The target is a polyketide biosynthesis acyl carrier protein from Actinomycetes.

Target sequence: MSTAATRPARPAPTSESAHMTKEKTFTLIVDAVREILPELADHDFGETDTLDGLGANSMDRAEIVMTVLEEMDLDIPLVDTHGPRNLGELAQHLSDTAAVKAG

Starting nanobody, numbered sequentially along the chain: EVQLVESGGGLVQPGGSLTLSCAASGFTSSPILMAWYRQAPGKKRELVAGVLFGGRARYMDSVKGRFTISRDNAKNSVYLQMNSLRAEDTAVYYCAALQEGPSGDWVDYWGQGTLVTVSS

Computed backbone of the complex, before any changes:
Amino acid sequence: MSTAATRPARPAPTSESAHMTKEKTFTLIVDAVREILPELADHDFGETDTLDGLGANSMDRAEIVMTVLEEMDLDIPLVDTHGPRNLGELAQHLSDTAAVKAG
Amino acid sequence: EVQLVESGGGLVQPGGSLTLSCAASGFTSSPILMAWYRQAPGKKRELVAGVLFGGRARYMDSVKGRFTISRDNAKNSVYLQMNSLRAEDTAVYYCAALQEGPSGDWVDYWGQGTLVTVSS
């Protein structure tokens, strides 16, 4: 008697107690945005929000990202953070980068 | 035309000091960030220190307390005071500036580099 093979679940990112998840990174980003742009204190942030769309100028964006890198103790150049276009992509990029450096 | 010109590199003994200078020209507005990076032979380029237009600075852990970054926004110049130099500080040091490009993305600009050698 044969049974159908069960496909394994897609691997979740390996979790170790030392590195930041995307969700924690997103929270750090939101906290930095509220610090730098206090008019957004009551904004409900989503992953598709963009820093430009939230009213951040280039100085604001640099302040926000530098704050997040400091909180993550992540020593990468700011220019390496410029690819993501929204908060979700930024959170994913920074969390992925932190996981690589922890390995 | 944006140009970054470094100066101040050289040979120094361990425990010595050097000041690196970088003059930026050609910007239509002050750079968002000015920074120093370094690259030792066989290693990836790494951020040493950066300073935002407003004066907020960040340092890599191994240089905290020994290096000080500063900028003069009127001259678009950035400086790195390096004290208590160690052999592991030997590298080519690059001045970098970050500015917003026409499409709203960040654009980085780099100098040619200045060699710092810390050797007995």

All structures and effects on binding described here are computed rather than measured.

## Trial 1: positions 101, 105 and 106

For G to S at position 101, D to T at 105 and W to I at 106, the model expects binding to fall. Of these CDR3 residues, only W106 steadily contacts the target, lying against its R61, A62, L78 and H82. The variant has no reliable pose. Loss of the broad indole surface is a plausible cause, though that edit is not isolated. The starting design remains the parent, the best design so far.

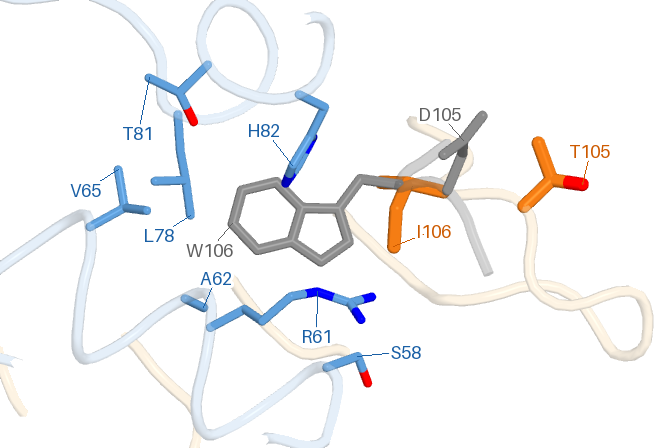
W to I at 106 and D to T at 105 near target R61, A62, L78 and H82, with old side chains gray, new ones orange and target residues blue. Each close-up shows one of several predicted models, with close polar atoms joined by dashes; some don't hold up in repeat predictions, and the text doesn't count them.

## Trial 2: position 32

Changing I to Y at position 32 is predicted to hurt binding severely. In the parent, this CDR1 isoleucine rests on target S58 and M59. With tyrosine the model cannot place the binder confidently, which suggests that the site accommodates a large phenolic ring poorly.

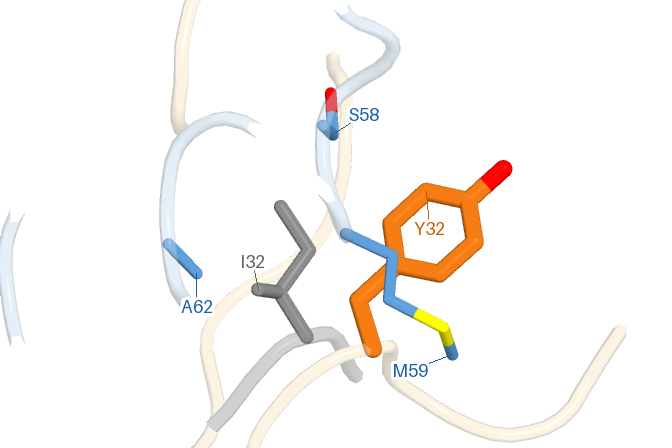
I to Y at 32 beside target S58, M59 and A62.

## Trial 3: position 53

Compared with the parent, F to K at position 53 leaves computed binding flat. Both side chains lie against target M59, so the methylenes of lysine may substitute adequately for the ring in CDR2. The parent keeps F53.

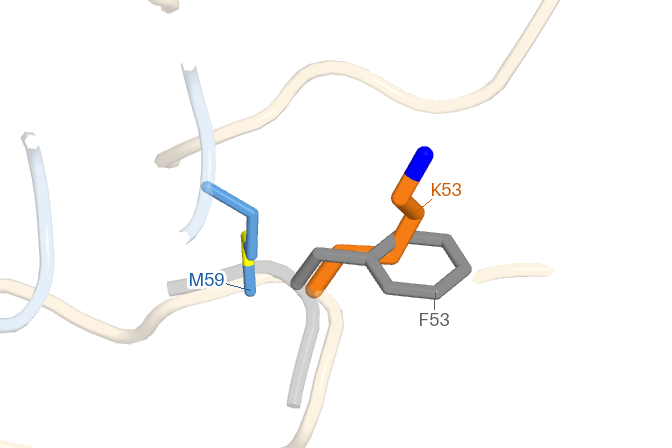
F to K at 53 beside target M59.

## Trial 4: positions 52, 56 and 58

The variant with L to R at position 52, R to Y at 56 and R to D at 58 loses heavily on predicted affinity. In the parent's CDR2, L52 covers target A62, E63 and M66, R56 forms salt bridges with target E63 and E70, and R58 hydrogen-bonds to the target backbone at L69 and L74. No dependable pose emerges. Disrupted nonpolar packing and an aspartate near target E70 could both contribute.

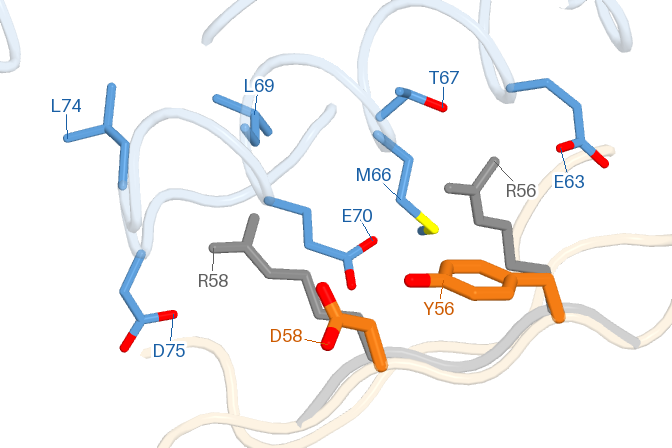
R to D at 58 and R to Y at 56, overlaid on the parent's pose near target E63, M66 and E70.

## Trial 5: positions 100, 104 and 106

Together, E to Q at position 100, G to Y at 104 and W to L at 106 sharply reduce modelled binding. The parent's E100 hydrogen-bonds to target S58, while its G104 only grazes target R61. The variant's placement is uncertain. As in trial 1, a smaller aliphatic residue replaces the tryptophan, but the other edits may share responsibility.

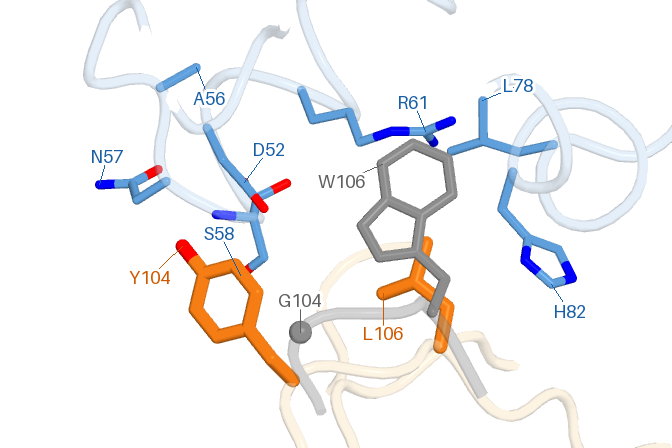
W to L at 106 and G to Y at 104 near target S58, R61, L78 and H82.

## Trial 6: positions 32, 56 and 58

The predicted affinity conferred by I to F at position 32, R to W at 56 and R to E at 58 falls far below the parent's. The edits add bulk near target M59 and replace the arginines facing target E63 and E70 with an aromatic and an acidic residue. Crowding and charge repulsion are reasonable suspects, although there is no trustworthy structure to inspect.

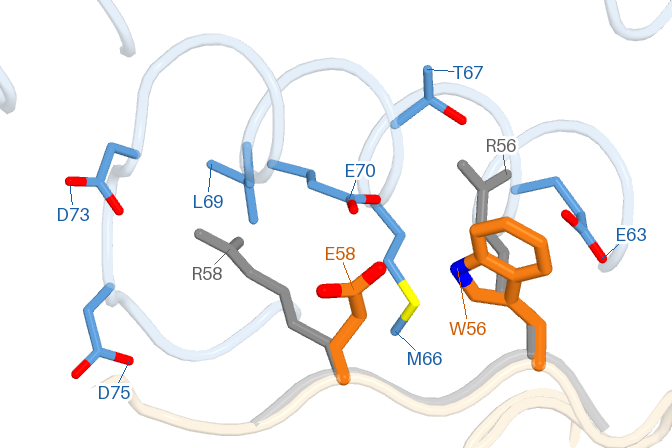
R to E at 58 and R to W at 56, overlaid on the parent's pose near target E63, E70 and D73.

## Trial 7: positions 32, 52 and 56

For I to Y at position 32, L to R at 52 and R to T at 56, the model expects binding to fall steeply. The original residues contact the target helix from S58 to E70, and their replacements yield no settled pose. The tyrosine is damaging alone in trial 2, so little can be concluded about the other edits.

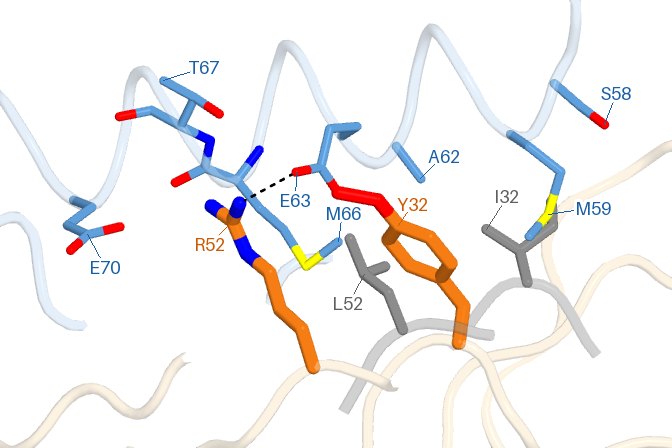
L to R at 52 and I to Y at 32 near target M59, A62, E63 and M66.

## Trial 8: positions 56, 100 and 105

Combining R to Y at position 56, E to L at 100 and D to S at 105 greatly hurts predicted binding. Tyrosine cannot reproduce the salt bridges to target E63 and E70, nor can a leucine side chain hydrogen-bond to target S58. Binder D105 has no stable contact to lose. The complex is not confidently modelled, and the individual costs remain unresolved.

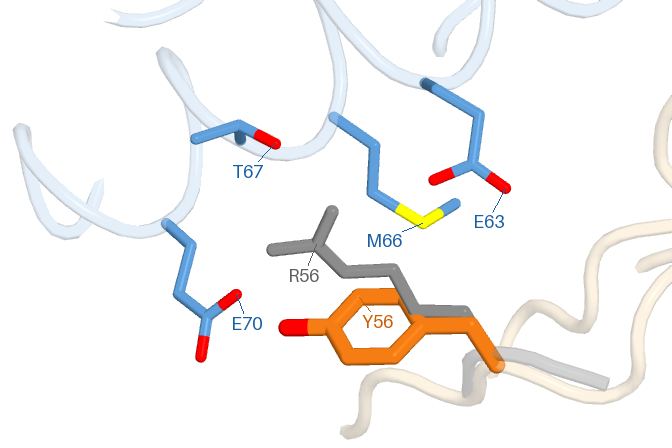
R to Y at 56, overlaid on the parent's pose near target E63, M66, T67 and E70.

## Trial 9: positions 32, 33 and 104

The computed outcome of I to V at position 32, L to I at 33 and G to Y at 104 is negative for binding. The parent's I32 meets target S58 and M59, and its L33 meets target L78, whereas the variant cannot be placed reliably. The conservative edits may loosen this packing, or replacing glycine may strain CDR3.

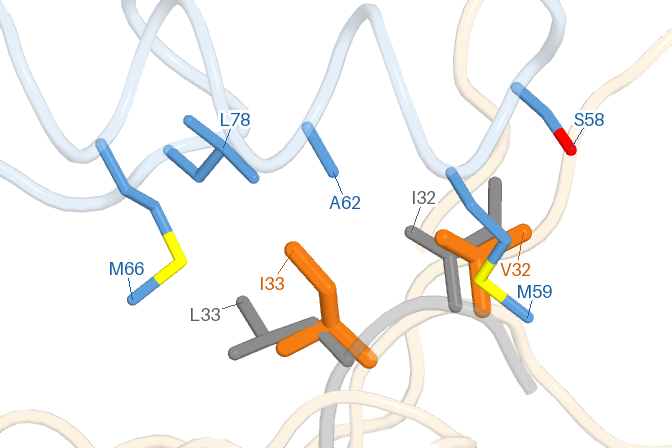
I to V at 32 and L to I at 33 near target S58, M59, M66 and L78.

## Trial 10: positions 54, 58 and 105

Against the parent, the variant with G to N at position 54, R to M at 58 and D to E at 105 wins by a wide margin on predicted affinity. Binder N54 gains a hydrogen bond to target E63. Binder M58 gives up the arginine's bonds to the target backbone but still lies against target M66 and E70, and binder E105 just brushes target H82.

Elsewhere, the binder's framework engages target D75 through packing by E46 and a backbone-to-backbone hydrogen bond from L47. Binder R56 gains a salt bridge to target E35 and loses its packing against target T67. The gain may therefore reflect a broader resettling of the interface, and no single edit can be credited. This variant becomes the parent.

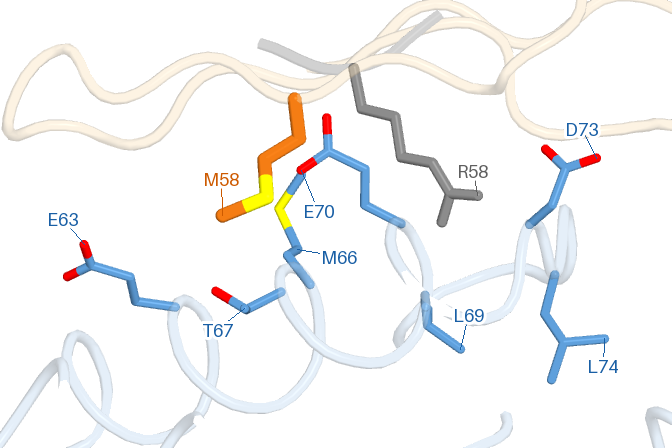
R to M at 58 near target M66, L69, E70 and L74.

## Trial 11: position 53

Changing F to Y at position 53 leaves modelled binding essentially as it was. Either ring rests on target M59, and the added hydroxyl finds no new partner. The edit is not carried forward.

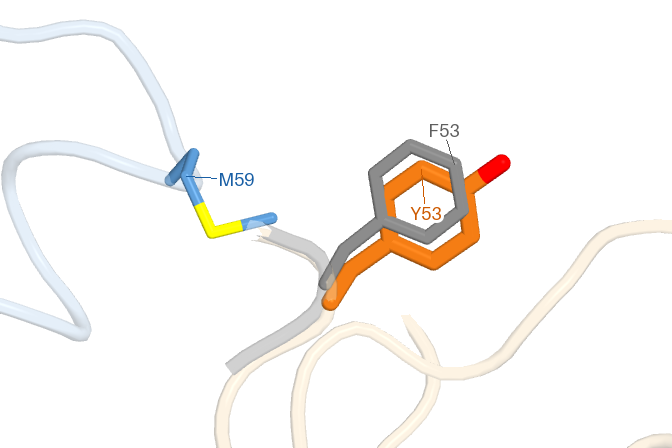
F to Y at 53 beside target M59.

## Trial 12: positions 53, 56 and 58

With F to Y at position 53, R to K at 56 and M to R at 58, expected affinity trails the parent's by a long way. Binder Y53, neutral alone, still meets target M59. Binder K56 keeps the salt bridge to target E63 but loses the one to E35 and the hydrogen bond to T67. The restored R58 hydrogen-bonds to the target backbone at M66 and L74, so additional polar contacts do not guarantee a better design. Methionine may suit this partly nonpolar site better, though the lysine edit confounds the comparison.

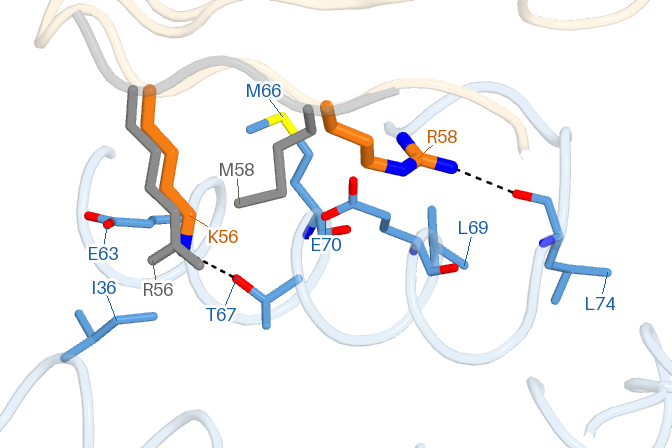
M to R at 58 and R to K at 56 near target E63, M66, T67, E70 and L74.

## Trial 13: position 33

For L to F at position 33, the model expects binding to rise. Leucine contacts only target L78, whereas phenylalanine also reaches target M66. The larger ring probably fills the space between these hydrophobic side chains more completely. The gain belongs to this edit alone, and F33 enters the parent.

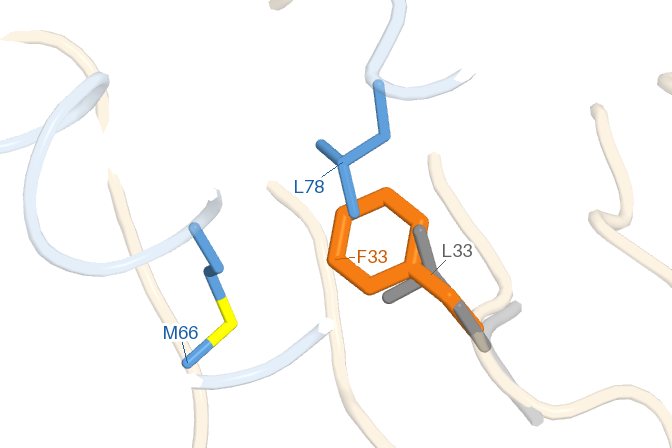
L to F at 33 beside target M66 and L78.

## Trial 14: position 32

Changing I to S at position 32 hurts computed binding severely. Serine still touches target M59, but binder W106 loses its hydrogen bond to target S58 and its packing against target H82. Isoleucine may thus support the neighbouring CDR3 contacts in a way that a small polar residue cannot.

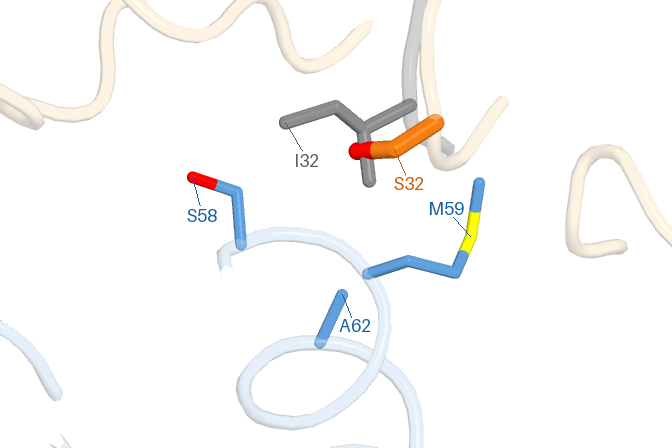
I to S at 32 beside target S58, M59 and A62.

## Trial 15: positions 33, 59 and 108

Relative to the parent, F to H at position 33, Y to L at 59 and D to Y at 108 are together strongly negative for predicted binding. Binder H33 contacts target M59 and A62 in place of M66 and L78. Binder L59 preserves a backbone hydrogen bond to target E70, and Y108 extends the contact at target V79 to P77 and L78, including a hydrogen bond to the L78 backbone. Meanwhile, binder I32 leaves target M59, and W106 loses its bond to target S58. The losses around CDR1 plausibly outweigh the added contacts.

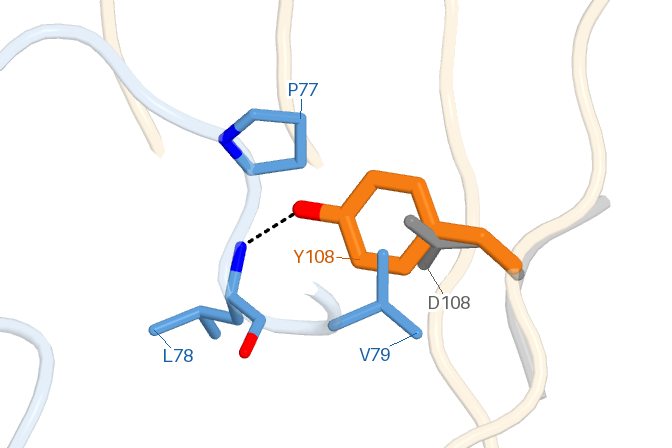
D to Y at 108 beside target P77, L78 and V79.

## Trial 16: position 53

The variant with F to Y at position 53, now in the F33 background, roughly ties with the parent on predicted affinity. Contact with target M59 is again unchanged, and phenylalanine is retained.

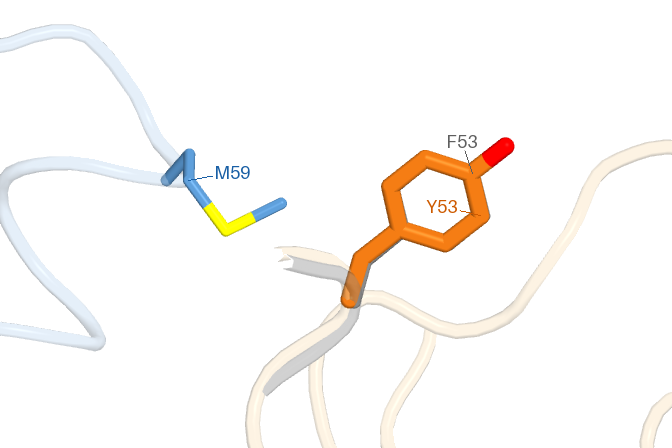
F to Y at 53 next to target M59.

## Trial 17: position 56

Changing R to L at position 56 leaves expected binding about where it was. Leucine forfeits the salt bridges to target E35 and E63 and the hydrogen bond to T67, yet maintains packing against target E63 and M66. In this parent, packing may matter more than charge, perhaps because the cost of desolvating the salt bridges offsets their benefit. The parent keeps R56.

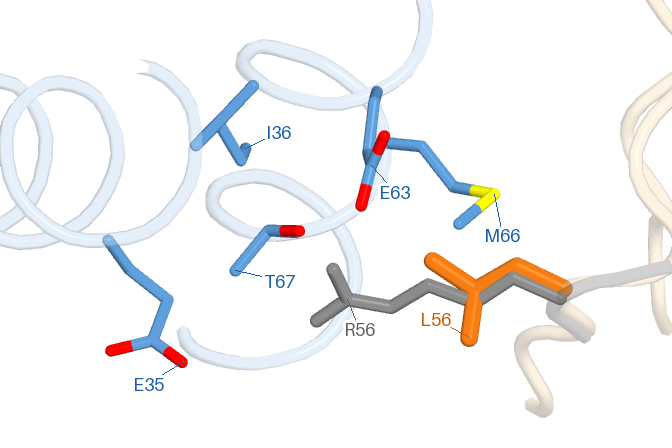
R to L at 56 near target E35, E63, M66 and T67.

## Trial 18: position 32

The modelled affinity conferred by I to F at position 32 trails that of the parent. The ring contacts target S58 and A62 instead of M59, and binder L52 also loses target M59. Binder N54 picks up that methionine and Y37 gains a hydrogen bond to the backbone of target L78, apparently without compensating. As with tyrosine, an aromatic ring seems to fit less well than isoleucine.

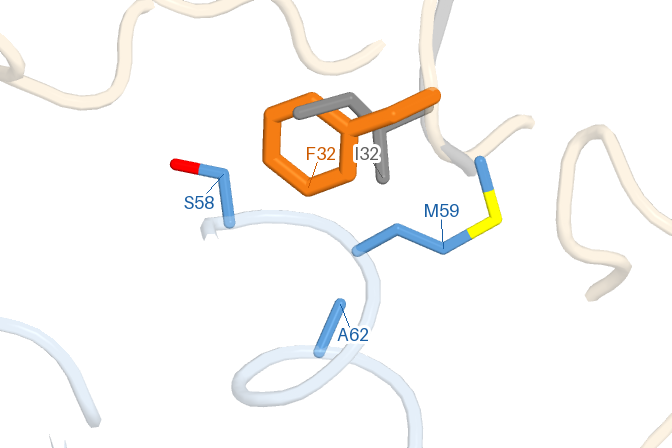
I to F at 32 beside target S58, M59 and A62.

## Trial 19: positions 56, 100 and 105

For R to I at position 56, E to R at 100 and E to G at 105, the model expects binding to fall sharply. The parent's E100 hydrogen-bonds to target S58, and its E105 is marginal to the interface. The variant has no convincing pose. Since position 56 tolerates leucine, the charge reversal at 100 is a likely contributor, but isoleucine's branching or glycine's flexibility could also matter.

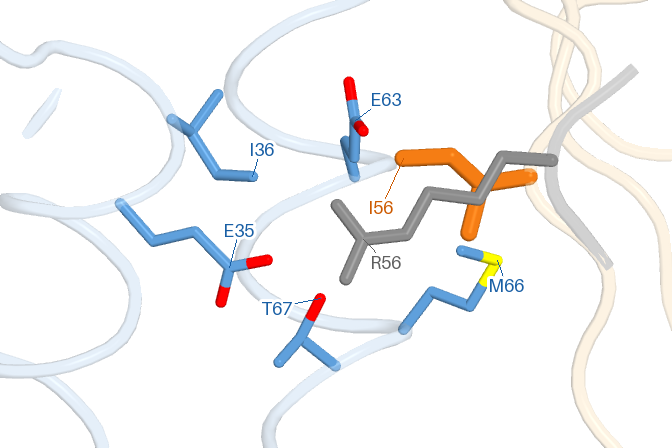
R to I at 56, overlaid on the parent's pose near target E35, E63, M66 and T67.

## The resulting design

The best design is that of trial 13, which is predicted to bind far better than the start and has a confidently modelled interface. It carries L to F at position 33, G to N at 54, R to M at 58 and D to E at 105.

Final sequence: EVQLVESGGGLVQPGGSLTLSCAASGFTSSPIFMAWYRQAPGKKRELVAGVLFNGRAMYMDSVKGRFTISRDNAKNSVYLQMNSLRAEDTAVYYCAALQEGPSGEWVDYWGQGTLVTVSS

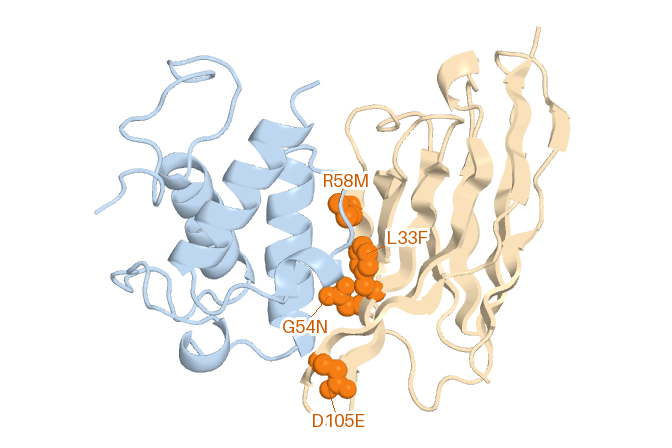
The whole final complex, with the target pale blue, the binder pale orange and side chains that differ from the start as orange spheres.

The predictions favor a binder that covers target M59, A62, M66 and L78 with closely fitted hydrophobic side chains. The clearest evidence is in CDR1, where position 32 prefers isoleucine to serine or an aromatic ring, and position 33 prefers phenylalanine to leucine. Binder L52 and W106 extend this surface, and E100 supplies a hydrogen bond to target S58. Every variant replacing one of these three fares worse, although always alongside other edits.

Toward the target's acidic edge, the predictions favor M58, N54 and E105 as a set, accompanied by framework contacts with target D75. Binder position 56 accepts arginine or leucine, both of which lie against target E63 and M66, and position 53 accepts phenylalanine, tyrosine or lysine. On the weaker evidence of combined edits, the choices to avoid are arginine at 52, acidic residues at 58, histidine at 33 and smaller side chains at 106. Overall, the predictions favor preserving the central nonpolar fit over adding polar contacts at its expense.